The target is a Crp/Fnr family transcriptional regulator from Pseudomonadota.

Target sequence: MPTDESRLLELFNELNEADRHALIRYAEFLAGRPVAGLPQPQAAAPAEPVLPETPKPIPRPESESVIKAVKRLSESYYMLDKNKLLNETSPLVTEHVMYGKAAEEVIDRLETVFEEHYQAYLERWS

Starting binder sequence: SEEEEEEEEEEEEEDEIEEEIEREIRRFKRMFKRFERFIEDLERRRIISRRVAERFMRSFERFKREFIRILLERLLDSQ

A model of the two together, with the target as the first chain:
């Protein structure tokens, strides 16, 4: 259909270079192709400690962005598996940044996620 | 000390990466809004069916989540 191609090109031409690259990455995702520029996977895991580690005491500021909250919580709970945390934190962050859920509400839920993962971590030593 | 200098450098890099991530999120939000409007326009003009438009929107929702995950992974790897 000429209208689809014409409309897509019109929008593409309105984008700056970074946004054009993002659109191409989305198109690659839809087509089932590897998305260019994605990071490579993991290094070998370090040896586990003999005793369970405890979170760093980093106080929650009165006001912070959700991105800063993820950084703070991951610093505090450095012993937790980052990939498992991403599975639960990514949807929560998306609720805030894409759909407008209040930052404070999302940060409260993020704190709960990290605490629950820490309790599961402790169960490995019980 | 060298440990304090390394920590300050890492903290500065994390602040820079956080700002970069927030800029990328804003850029992608604008892109997603434009693309959603494009799909809605195609449906309104009956160039695509409602069912096709809904399929694009669901794929878009999955892509938003994957994009946020990639950015968060970059944030966590900076630590």

Every structure and binding outcome here comes from a computed prediction, not a measurement.

Problem: What does E18N/L76G do to the starting binder?

Solution: It is predicted to be severely damaging, and is dropped. In the binder's first helix, E18 forms salt bridges with the target's K68 and K71, which neutral asparagine cannot replace. In the second helix, glycine gives up L76's packing against target K82 and L86. Either loss could be responsible.

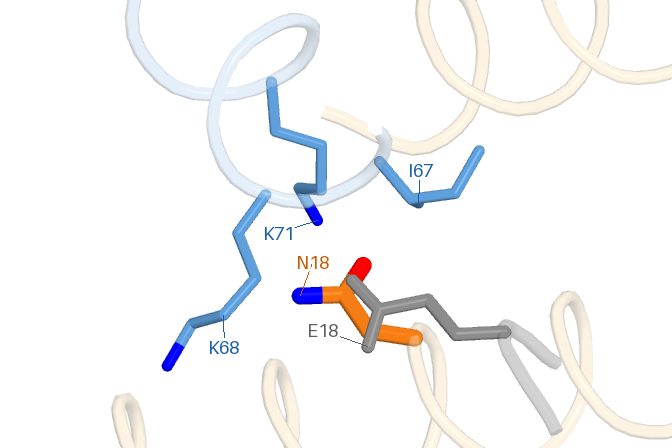
E18N beside target I67, K68 and K71, with the old side chain gray, the new one orange and target residues blue. Throughout, dashed lines are the polar contacts of just the one model drawn; some don't hold up in repeat predictions, and the text doesn't count them.

Problem: How does F63M/R69K compare with the starting design?

Solution: This variant is predicted to be tolerated, but brings no gain and is not kept. Both second-helix replacements do similar jobs: methionine still meets the target's aromatic Y26 and F29, and lysine still lies against L86 and S90 and hydrogen-bonds to N87.

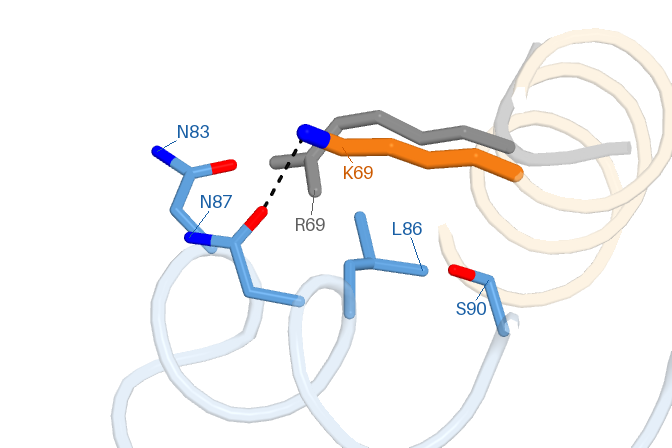
R69K with target N83, L86, N87 and S90.

Problem: What about R45L/E73V?

Solution: The pair is predicted to be tolerated, and the starting design stays. Binder position 45 has no consistent partner before or after, while position 73 trades target L86 for P39, perhaps an even exchange.

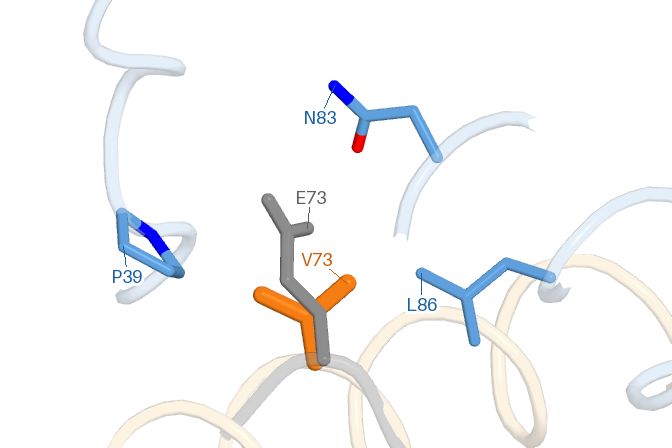
E73V with target P39, N83 and L86.

Problem: What follows from E13H/I47V/F67V?

Solution: These mutations are predicted to be advantageous, and all three carry forward. None of the original residues holds a steady contact. H13 remains free, V47 in the binder's loop grazes target R7, and V67 meets target L38. Binder I70 and R74 also reach target P39. The smaller valine may let this stretch of target approach the second helix, though its effect is not isolated.

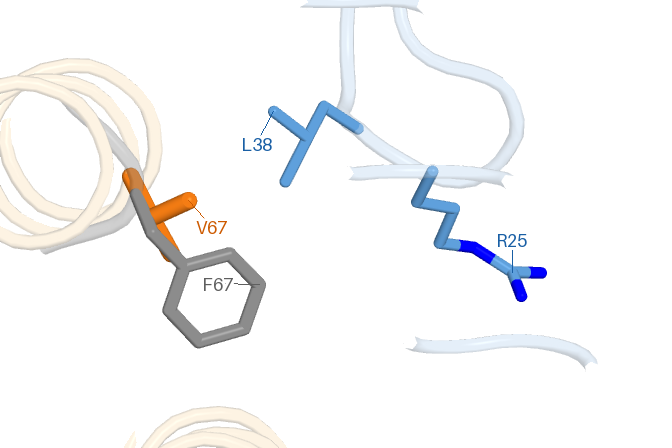
F67V with target R25 and L38.

Problem: How does the updated binder respond to M31I/R65F/I68M?

Solution: The variant is predicted to be damaging, and is discarded. Binder position 31 keeps target A22, and M68 adds target V97 to its V93 contact. F65 rests against target P91 and T94, but cannot make arginine's hydrogen bond to Y99, one possible source of the penalty.

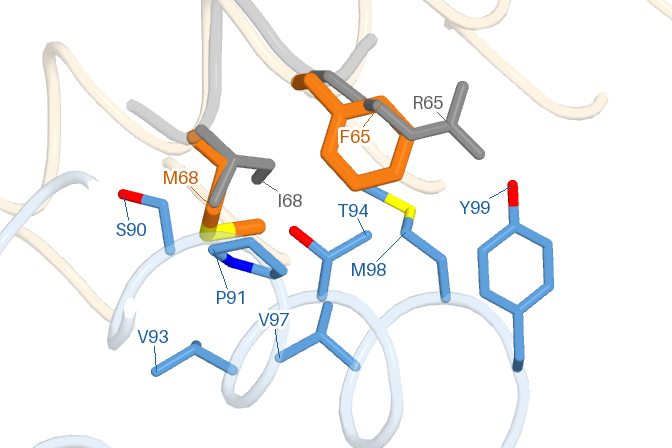
I68M and R65F with target S90, P91, V93, T94, V97, M98 and Y99.

Problem: Does F35W/E73L/Q79M change the prediction?

Solution: Hardly: it is predicted to be tolerated, and is not adopted. At the binder's tip, M79 loses a hydrogen bond to target S74 but adds packing with K71. Bulkier W35 loses target Y26 and only brushes L23, while L73 keeps L86 but not P41. Gains and losses may cancel.

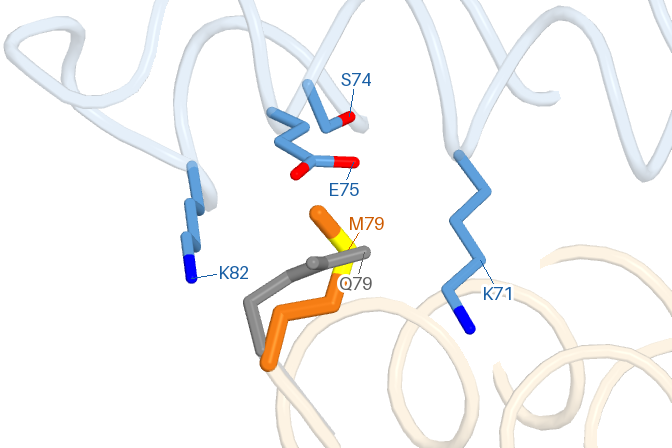
Q79M with target K71, S74, E75 and K82.

Problem: What happens with I25T/F38I?

Solution: This first-helix pair is predicted to be damaging, so neither mutation is kept. I25 spans the target's I67 and V97, whereas small, polar threonine reaches only V97. Isoleucine at 38 loses phenylalanine's contact with target L11. Both hydrophobic patches probably need longer reach.

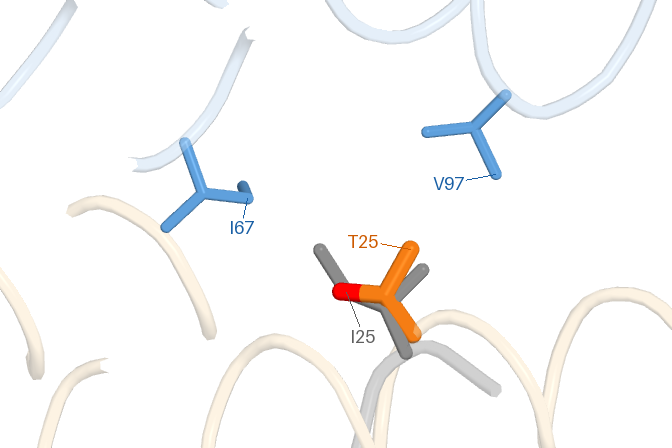
I25T with target I67 and V97.

Problem: How does E19Q/F60L/I70E fare?

Solution: It is predicted to be tolerated, leaving the best design so far unchanged. Binder E19 has only a glancing contact with target K68 to lose, and L60 retains target Y26. E70 exchanges packing against target L38 and P39 for a salt bridge with R25, which may compensate.

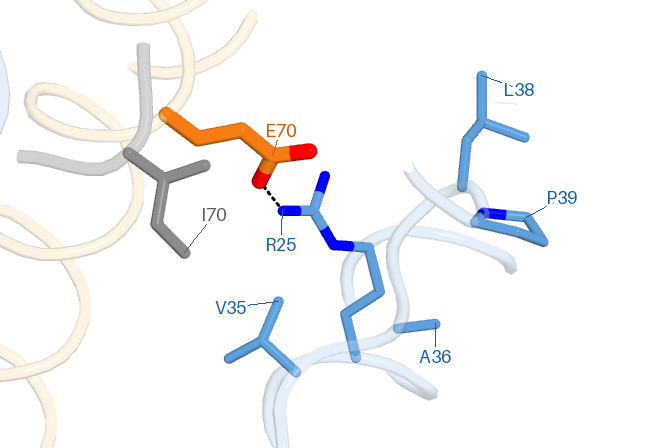
I70E with target R25, V35, A36, L38 and P39.

Problem: What is the effect of I21F/R65F/L75V?

Solution: The combination is predicted to be damaging, and is set aside. F21 still touches target I67, but neighboring binder E22 loses both I67 and its hydrogen bond to S65. Shorter V75 keeps target K71 while losing I67 and V70. R65F again removes the bond to target Y99; it appears in two damaging variants, though never alone.

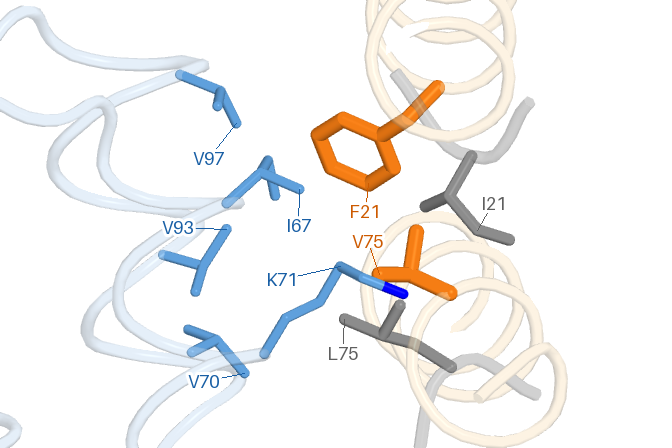
L75V and I21F with target I67, V70, K71, V93 and V97.

Problem: Where does K29R/R45F leave the design?

Solution: It is predicted to be strongly damaging, and is rejected. R29 preserves lysine's hydrogen bond to the backbone of target V97. Binder R45, free in the starting design, now forms a salt bridge with target E14, and phenylalanine erases it. Binder F35 and F38 also lose target L23 and L11, suggesting that this end of the first helix loosens.

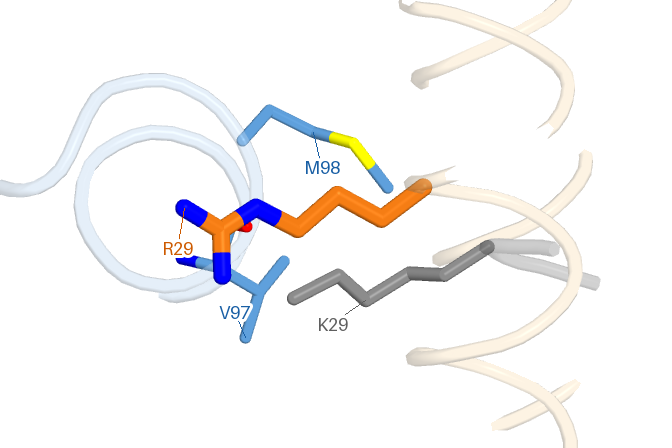
K29R with target V97 and M98.

Problem: What comes of combining F63M/Q79M?

Solution: Together they are predicted to be advantageous, and join the best design so far. M63 keeps target Y26 but loses R25 and F29. M79 lies across target K71, S74 and E75, where its flexible chain may suit the hydrocarbon stems of the charged residues. Binder I68 also regains target T94 and V97. Each mutation appeared earlier in a merely tolerated variant, so context seems to matter.

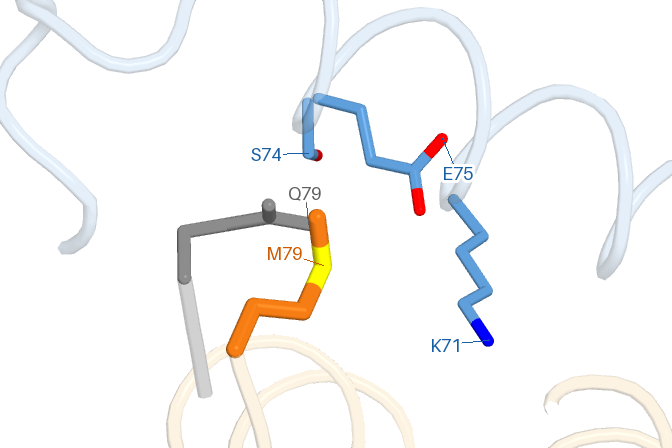
Q79M with target K71, S74 and E75, the old binder overlaid on the new pose.

Problem: And E18G/R45W/M63W?

Solution: This variant is predicted to be damaging, and goes no further. Glycine removes binder E18's salt bridge to target K71 and most of its packing, and tends to destabilize helices. W45 finds no partner, although it removes an arginine now close to the target's like-charged R7. W63 moves from target Y26 to F29. Both variants lacking E18 do poorly, hinting that it matters.

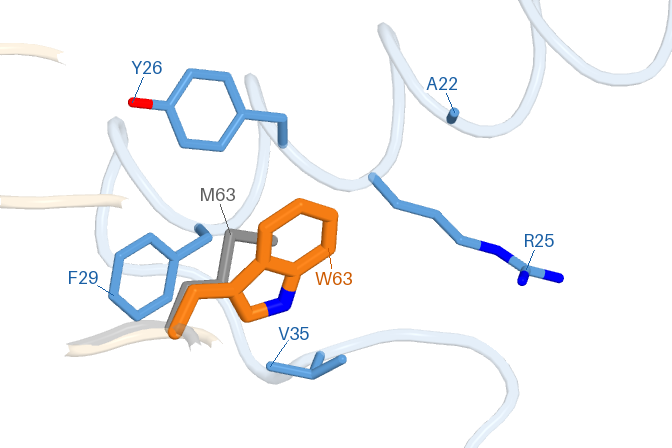
M63W with target A22, R25, Y26, F29 and V35.

Problem: What does K64L/M79F bring?

Solution: It is predicted to be highly damaging, and is abandoned. Local contacts do not explain why: L64 keeps target M98, and F79 keeps methionine's partners while adding a backbone hydrogen bond to target K82. The cost may lie farther away, where binder E18 loses packing with target I67 and K71, and K29 loses its bond to V97.

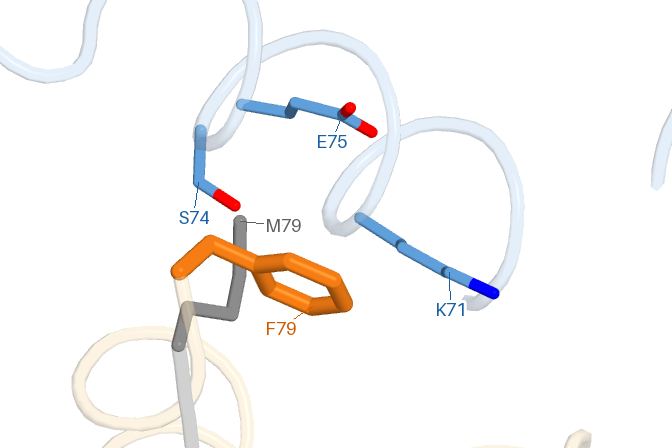
M79F with target K71, S74 and E75.

Problem: How does I25M/L76F perform?

Solution: The pair is predicted to be advantageous, and becomes the best design so far. M25 adds target V93 to I67 and V97, while F76 adds target V70 to K82 and L86. Longer or larger hydrophobic side chains plausibly fill this surface more completely. The binder also shifts position, and neither mutation can take sole credit.

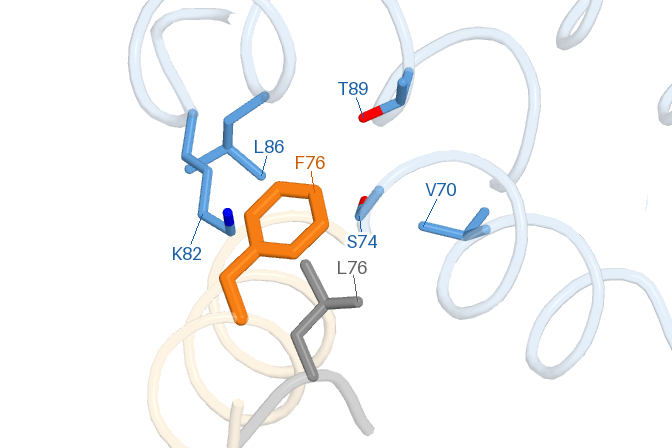
L76F with target V70, S74, K82, L86 and T89.

Problem: What difference does D15E/E16R/L75F make?

Solution: Very little: it is predicted to be tolerated, and is not retained. Binder position 15 loses its salt bridge to target K68, and position 16 stays out of contact. F75 keeps target I67 and V70 and adds K71, so a ring appears to fit here.

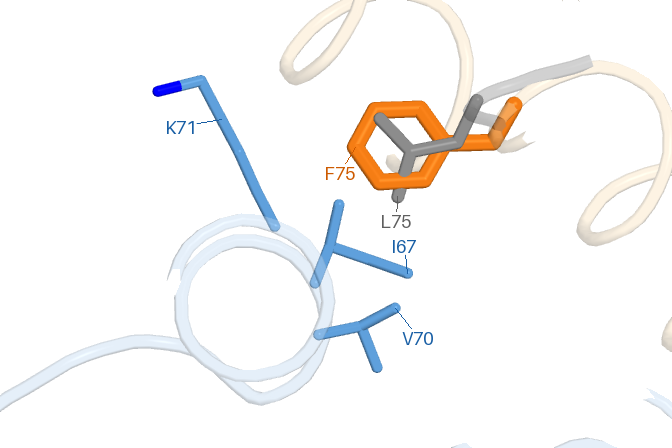
L75F with target I67, V70 and K71.

Problem: How about I17V/K29R?

Solution: These mutations are predicted to be tolerated, with no gain to carry forward. Binder position 17 has no steady partner either way. R29 loses the hydrogen bond to target V97 and only skims V97 and M98. That this costs so little points toward R45F as the trouble in K29R/R45F, although the surrounding design differs.

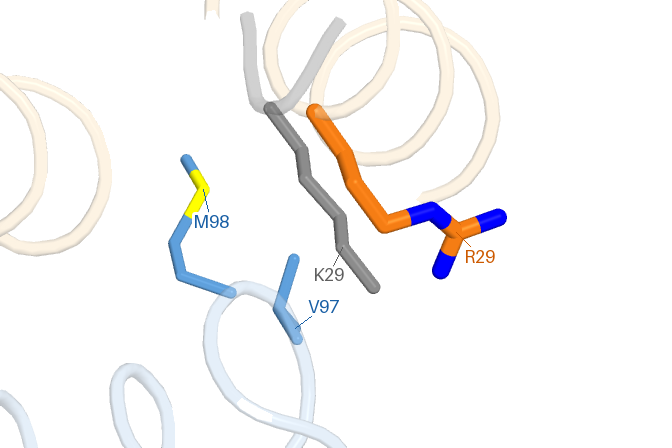
K29R with target V97 and M98.

Problem: What is the result of S59I/F76N?

Solution: The variant is predicted to be tolerated, and is not taken up. Binder position 59 stays clear of the target. N76 keeps target K82 but loses V70 and L86, so the contacts do not explain the unchanged outcome. It does suggest that the ring is dispensable, and that M25 may account for more of the earlier gain.

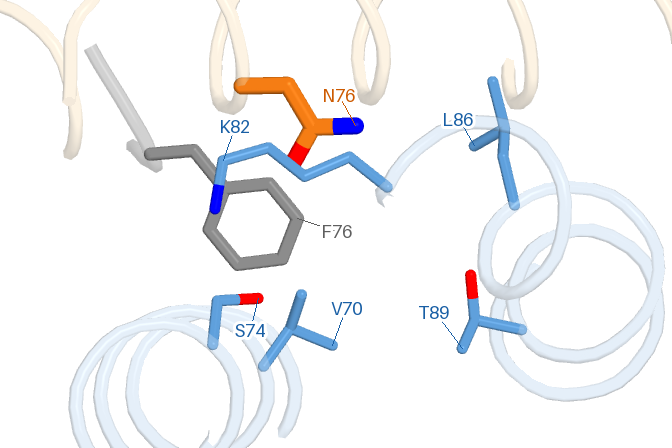
F76N with target V70, S74, K82, L86 and T89.

The best design overall carries E13H/I25M/I47V/F63M/F67V/L76F/Q79M. It is predicted to bind far better than the start, with a confidently modelled interface.

Final binder sequence: SEEEEEEEEEEEHEDEIEEEIEREMRRFKRMFKRFERFIEDLERRRVISRRVAERFMRSFERMKREVIRILLERLFDSM

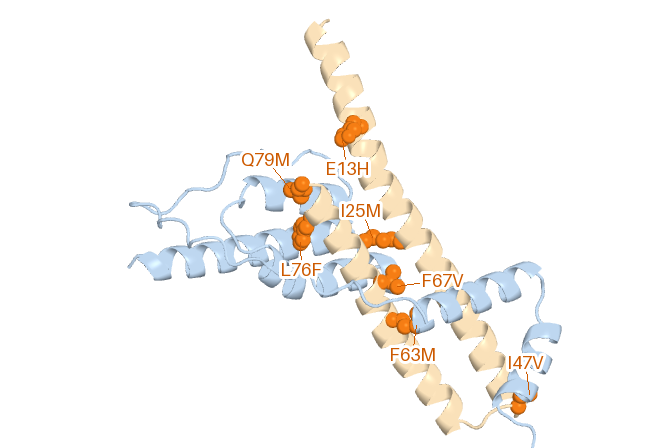
The final complex, with the target pale blue, the binder pale orange and changed side chains as orange spheres.

The predictions favor hydrophobic coverage of the target's I67, V70, L86, V93 and V97, supplied by binder M25, I68, L72 and L75. F76 joins them but appears replaceable. A second patch, target L11, L15, A22, L23 and Y26, takes nonpolar side chains from binder M31, F32, F35, F38, L42 and M63. Methionine is favored at 25, 63 and 79, always in combination with other mutations.

Around these patches, the predictions favor an acidic binder E18 facing target K71, and polar partners such as binder E22 for target S65 and R69 or lysine for target N87. They also favor keeping arginine at 65, and at 45 where it can reach target E14.

The changes to avoid, each judged only alongside others, are removing E18, shortening the side chains at 25, 38 or 75, placing aromatics at 45 or 65, and combining K64L with M79F.